# Redesigning a minibinder against a bacterial DUF211 domain-containing protein

The binder covered a surface of strands, loops and part of a helix on its target, a bacterial DUF211 domain-containing protein. Acidic side chains lay there beside small, uncharged residues and a few basic ones.

Target sequence: MNIRRMQLDVDKAITRPDLLELAAAINDVSGVEALNITVAEIDLETVGLEVTVEGKSIDAAQLIRQIEKAGAAVHSIDELVVGDRIIERVPRTR

Starting minibinder, 72 residues: QDGLSEEESQAIIRFYVDRGLELAERANAAERKEIIRLIAAQIPYPRVRKAVARRLRVMATEMNEEDRARRQ

Predicted starting complex, target first:
Amino acid sequence: MNIRRMQLDVDKAITRPDLLELAAAINDVSGVEALNITVAEIDLETVGLEVTVEGKSIDAAQLIRQIEKAGAAVHSIDELVVGDRIIERVPRTR
Amino acid sequence: QDGLSEEESQAIIRFYVDRGLELAERANAAERKEIIRLIAAQIPYPRVRKAVARRLRVMATEMNEEDRARRQ
């Protein structure tokens, strides 16, 4: 299965890891060609992140493992794009 | 809005987070996911439920990493 894009809901403590540290860990994952980390929500002690990765054949297990090893928690996979052609997401209101 | 003051919300968050940590300390990774689900289900306030679940997920991930390092 050649994963082209994944969007993850990721939680972290405010103190660590910082975004550059997390980005470095994700960038090392096999098949990741590009990444975006967007802060979606900030609470008193935690930050909620939207992490998007793109590539030709992303190693999803390694991706999740690298995020967890860096000290962040993967809550959910919110988007998964697979195949030789990318079908663009149809906008949703939710 | 949950109808709670900020002070009330933080007290409830601390109570449930402490309870989750007590259970998680002797659990494995799969059990920790279940503990988080069960604790979140007990919380009737959506914002408090979200905050508790998020804190517990971060802490459980740290515990899982510590467990993994100890086995290696």

All structures, and all verdicts on whether binding rose, fell or held steady, were computed rather than measured. Each step altered the working design, the best binder up to that point.

## Step 1: Asparagine in place of Glu65

Glu65, in the binder's third helix, formed a salt bridge with target Arg65 and rested against target Glu68 and Lys69. With asparagine there, the modelled interaction got stronger, and the substitution was kept. Asn65 hydrogen-bonded to the backbone of target Glu68, and binder Arg68 no longer lay against target Arg65. Relief of like-charge repulsion at both places probably helped.

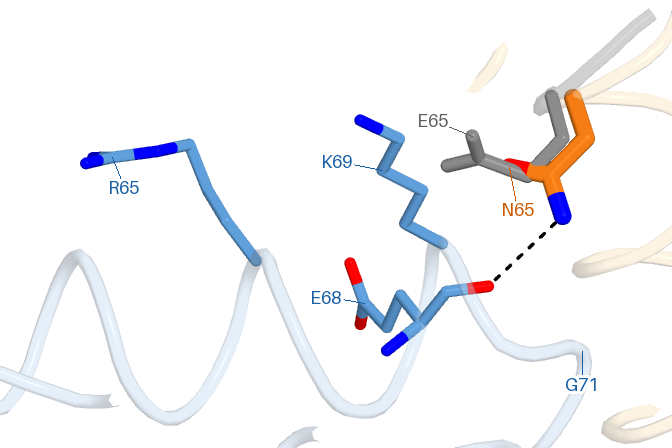
Asparagine (orange) in place of Glu65 (gray), with target Arg65, Glu68, Lys69 and Gly71 in blue. Only one of the repeated predictions is pictured each time, with dashes for its possible hydrogen bonds; the text follows the consensus of the predictions, so the two can differ.

## Step 2: Tyrosine in place of Arg54

Arg54, in helix 3, touched target Thr46 and formed salt bridges with target Asp11, Glu41 and Asp43. Tyrosine was heavily disfavored by the calculation. No reliable binding arrangement emerged, presumably because a neutral ring could not balance this acidic cluster.

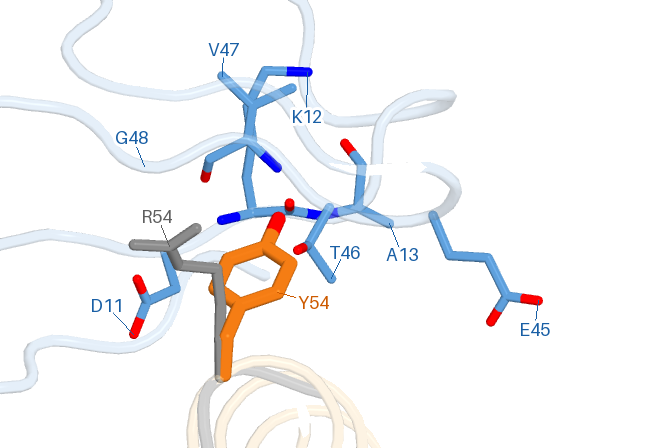
Tyrosine in place of Arg54, overlaid on the earlier pose near target Asp11, Glu45 and Thr46.

## Step 3: Valine in place of Lys50

Lys50, a helical turn earlier, paired with target Glu41. The valine variant underperformed badly in silico. It could not be placed with confidence, suggesting that this position needed reach, positive charge or both.

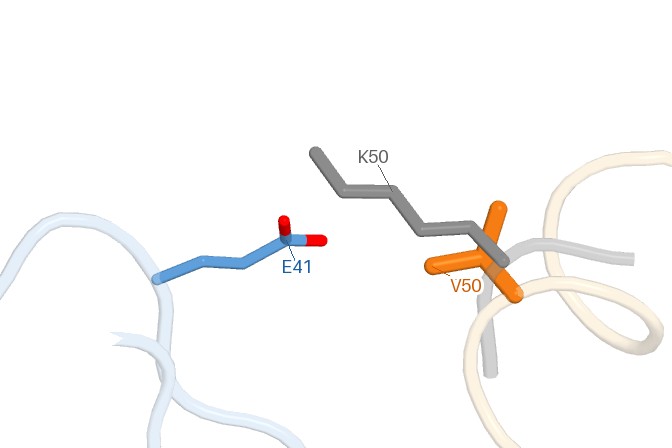
Valine in place of Lys50, with target Glu41.

## Step 4: Isoleucine in place of Ala51

Ala51 of helix 3 only grazed target Asp43. The modelled interface improved with isoleucine, which entered the working design. Ile51 packed against target Asp43, and binder Lys50 settled against target Glu41. The larger side chain probably filled spare room.

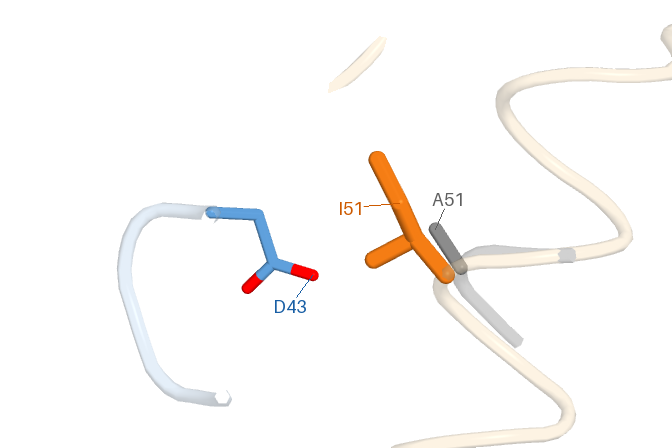
Isoleucine in place of Ala51, with target Asp43.

## Step 5: Valine in place of Thr61

Thr61, farther along helix 3, lay against target Glu68, Gly71 and Ala73. The calculation favored valine, and it was retained. Val61 added target Ala72 to those contacts, while binder Arg55 gained a salt bridge to target Asp43. Exchanging a hydroxyl for a methyl likely suited the glycine and alanine patch.

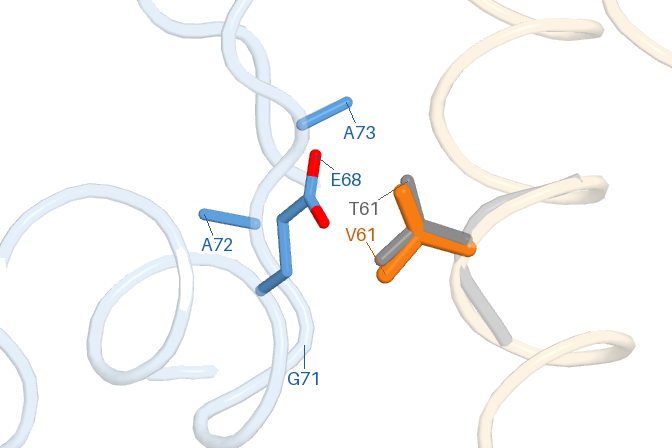
Valine in place of Thr61, with target Glu68, Gly71, Ala72 and Ala73.

## Step 6: Valine in place of Ser9, arginine in place of Ile51, threonine in place of Val61

Ser9 in helix 1 had no lasting target contact, Ile51 touched target Asp43, and Val61 covered the alanine patch. The combination was expected to be a weaker binder and was dropped. Val9 found no partner. Arg51 formed a salt bridge with target Asp43, but binder Arg55 lost its own, and Thr61 lost target Ala72. Reversing step 5 plausibly contributed.

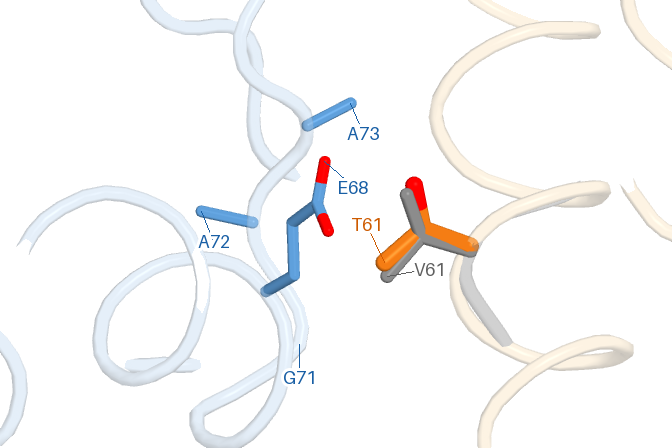
Threonine in place of Val61, with target Glu68, Gly71, Ala72 and Ala73.

## Step 7: Serine in place of Arg57, asparagine in place of Val61, tryptophan in place of Asn65

In helix 3, Arg57 paired with target Asp11 and touched target His75, Val61 covered the alanine patch, and Asn65 bonded to the target backbone. The modelled interface deteriorated sharply. No dependable pose remained, and lost charge, poorer packing or added bulk could each have been responsible.

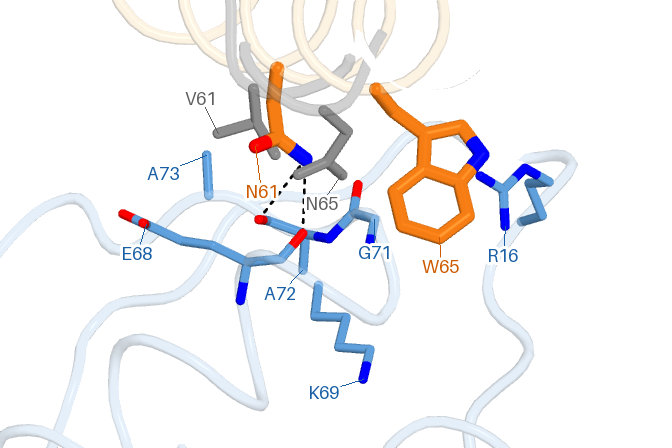
Asparagine in place of Val61 and tryptophan in place of Asn65, near target Glu68, Lys69 and Ala73.

## Step 8: Glutamate in place of Arg37

Arg37, in helix 2, made no regular contact with the target. Predicted binding was essentially unchanged, so arginine stayed. Glu37 also lay outside the interface, which probably made the charge reversal harmless.

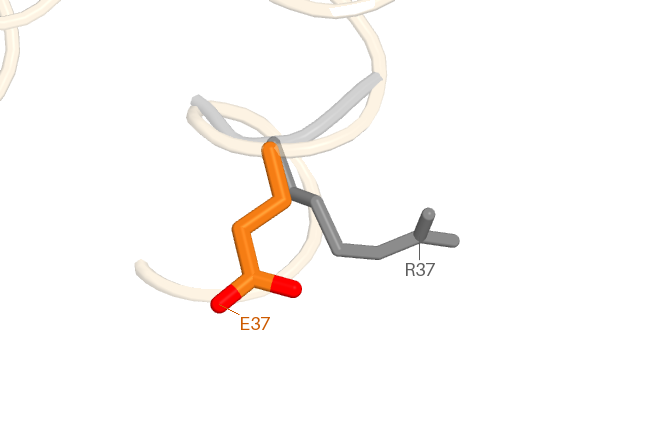
Glutamate in place of Arg37, with no target residue nearby.

## Step 9: Asparagine in place of Gln1, tyrosine in place of Phe15, isoleucine in place of Arg55

Neither the terminal Gln1 nor Phe15 in helix 1 engaged the target. Arg55 in helix 3 paired with target Asp43 and Glu45 and lay against target Glu45 and Thr46. The variant outperformed the working design in silico, and all three substitutions were adopted. Ile55 preserved the packing without the salt bridges, binder Ile13 reached target Leu44, and Asn1 and Tyr15 stayed uninvolved. Nonpolar packing may have compensated for the lost charge, but no substitution was tested alone.

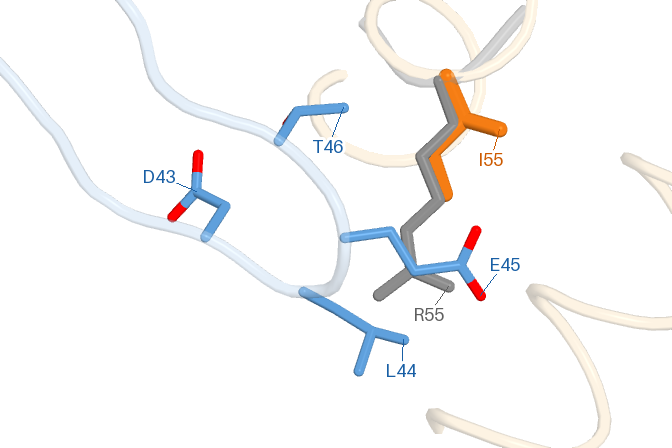
Isoleucine in place of Arg55, with target Asp43, Leu44, Glu45 and Thr46.

## Step 10: Proline in place of Val61

Val61 rested on target Glu68 and the alanine patch. Proline was expected to give a far weaker binder. The complex became uncertain, likely because proline lacks the amide hydrogen needed for regular helical bonding.

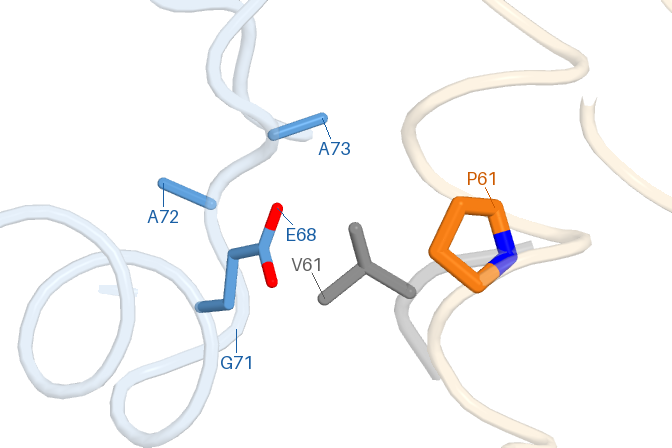
Proline in place of Val61, overlaid on the earlier pose near target Glu68, Ala72 and Ala73.

## Step 11: Leucine in place of Ile12

Ile12 in helix 1 had no persistent target partner. The calculation rated leucine about equal, and it was not adopted. Leu12 made no contact either, consistent with a conservative exchange outside the interface.

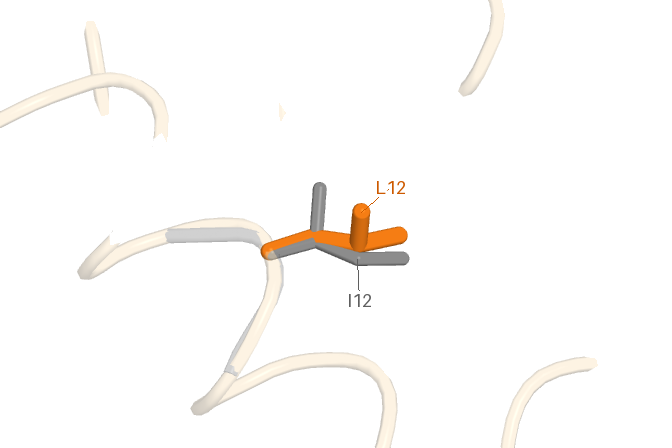
Leucine in place of Ile12, with no target residue close by.

## Step 12: Alanine in place of Glu25

Glu25, also in helix 1, lay clear of the target. The modelled interaction held steady, leaving the working design as it was. Ala25 was equally uninvolved, so this charge apparently mattered little.

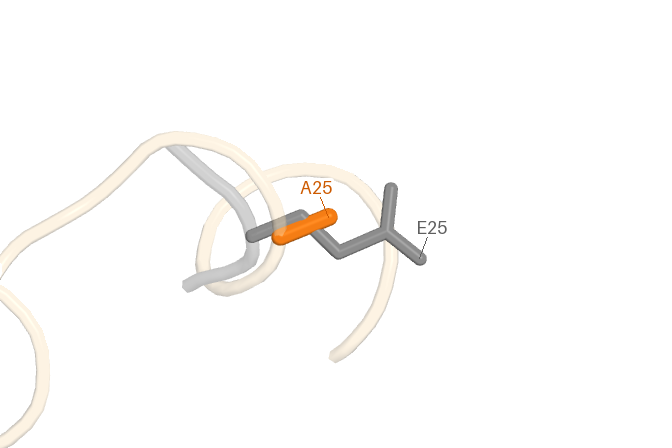
Alanine in place of Glu25, with no target residue in range.

## Step 13: Arginine in place of Lys50, lysine in place of Arg54

Lys50 paired with target Glu41, and Arg54 with the whole acidic cluster. The modelled interface improved, and both substitutions were carried forward. Arg50 formed salt bridges with target Glu41 and Asp43, while Lys54 maintained its predecessor's contacts. Arginine's broad guanidinium group may have spanned the acids better, although the two effects were not separated.

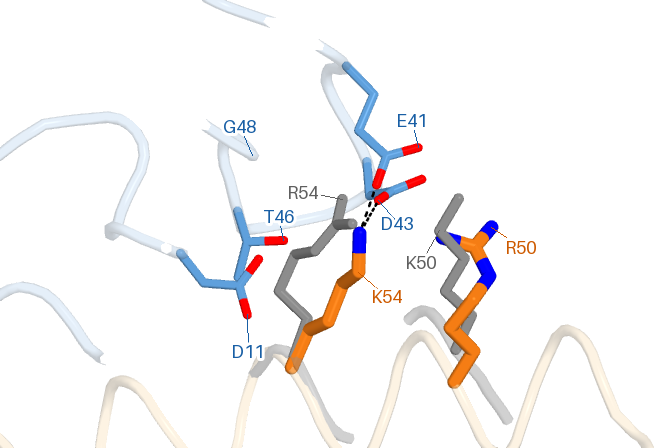
Arginine in place of Lys50 and lysine in place of Arg54, with target Asp11, Glu41 and Asp43.

## Step 14: Lysine in place of Arg50, glutamine in place of Lys54, alanine in place of Arg57

Arg50, Lys54 and Arg57 all formed salt bridges to the target's acidic cluster. The calculation strongly disfavored this combination. It found no convincing placement, probably because positions 54 and 57 had both lost their charge.

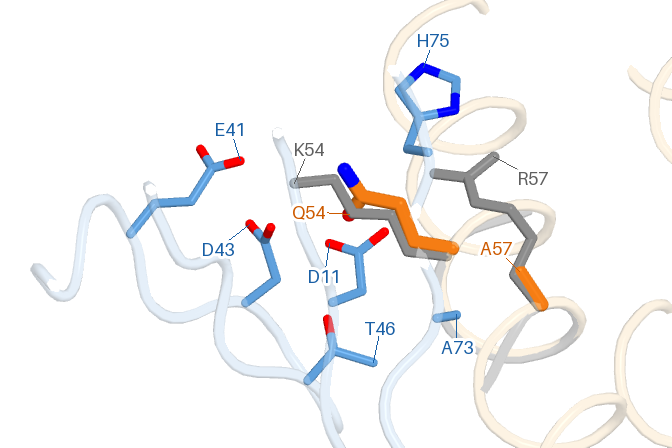
Glutamine in place of Lys54 and alanine in place of Arg57, overlaid on the earlier pose near target Asp11, Glu41, Asp43 and His75.

## Step 15: Serine in place of Lys54

Besides its salt bridges, Lys54 packed against target Asp11 and Thr46. With serine the modelled interaction got weaker, so lysine remained. Ser54 touched only target Thr46 and, being short and neutral, presumably left the acids uncompensated.

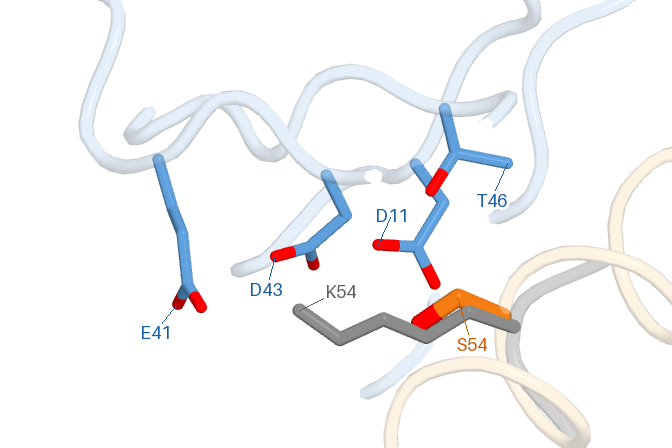
Serine in place of Lys54, with target Asp11, Glu41, Asp43 and Thr46.

## Step 16: Valine in place of Ile55

Ile55 now leaned on target Glu45. Valine underperformed in silico and was set aside. Val55 touched the same residue, so the contacts did not explain the loss, though smaller size may have mattered.

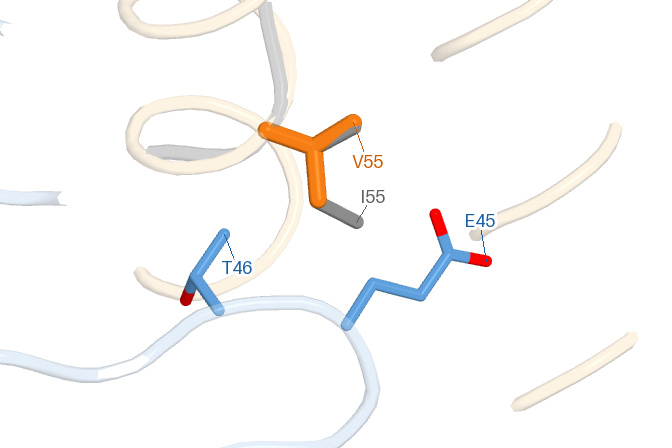
Valine in place of Ile55, with target Glu45 and Thr46.

## Step 17: Tryptophan in place of Arg57, lysine in place of Val58

Arg57 engaged target Asp11 and His75, and its helix neighbor Val58 nestled against target Asp11, Lys12 and Ala13. The modelled interaction became much weaker. No trustworthy pose was found, perhaps because a salt bridge vanished while larger side chains crowded the target strand.

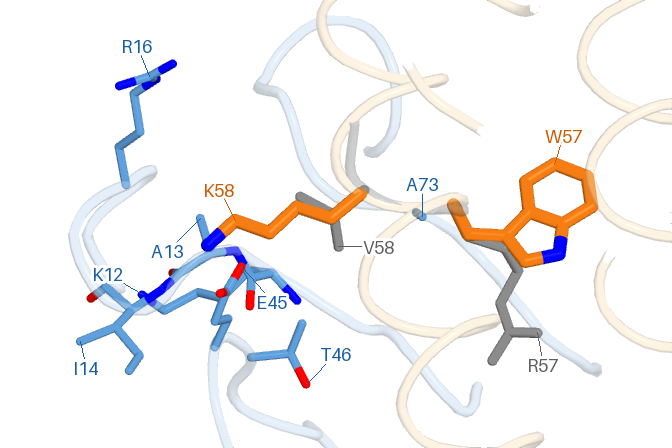
Tryptophan in place of Arg57 and lysine in place of Val58, overlaid on the earlier pose near target Lys12, Ala13 and Ala73.

## Step 18: Threonine in place of Lys54

Lys54 still bridged target Asp11, Glu41 and Asp43. The modelled interface deteriorated greatly, and threonine was rejected. Thr54 packed against target Asp11 and Thr46 without salt bridges, again suggesting a need for positive charge. The contacts did not explain why the loss exceeded that with serine.

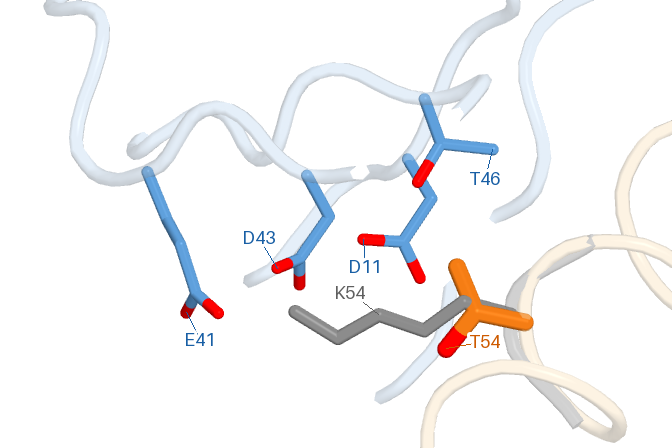
Threonine in place of Lys54, with target Asp11, Glu41, Asp43 and Thr46.

## What the target wanted from a binder

The best design came from step 13. It had a confidently modelled interface and was expected to be a far stronger binder than the start. It carried Asn1, Tyr15, Arg50, Ile51, Lys54, Ile55, Val61 and Asn65.

Final sequence: NDGLSEEESQAIIRYYVDRGLELAERANAAERKEIIRLIAAQIPYPRVRRIVAKILRVMAVEMNNEDRARRQ

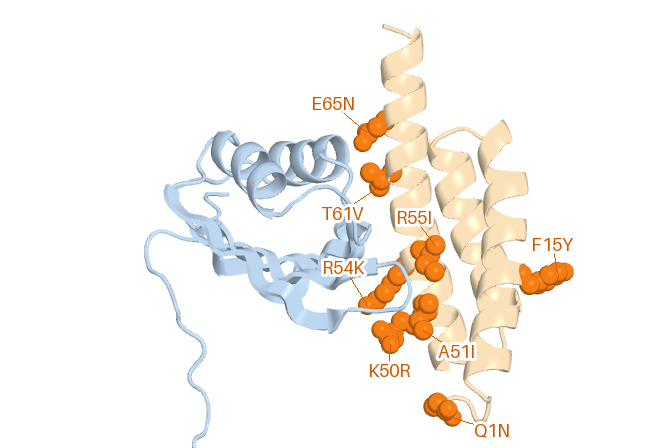
The final complex, with the target pale blue, the binder pale orange and side chains differing from the start as orange spheres.

Helix 3 carried most of the interface. The predictions favored long, positive side chains at binder positions 50, 54 and 57, facing the cluster of target Asp11, Glu41 and Asp43. Around them they favored branched nonpolar residues: isoleucine at 51 and 55 against the target's acidic loop, and valine at 61 on the alanine patch. At binder position 65, a neutral hydrogen-bond donor was preferred to an acid. Binder Val58 on the target strand, Ile13 on target Leu44 and Glu62 paired with target Arg16 completed the interface.

The predictions argued against neutral residues at binder positions 50 or 54, valine at 55 and proline at 61. Every combination that removed binder Arg57 was also strongly disfavored, whereas single substitutions away from the interface made little computed difference.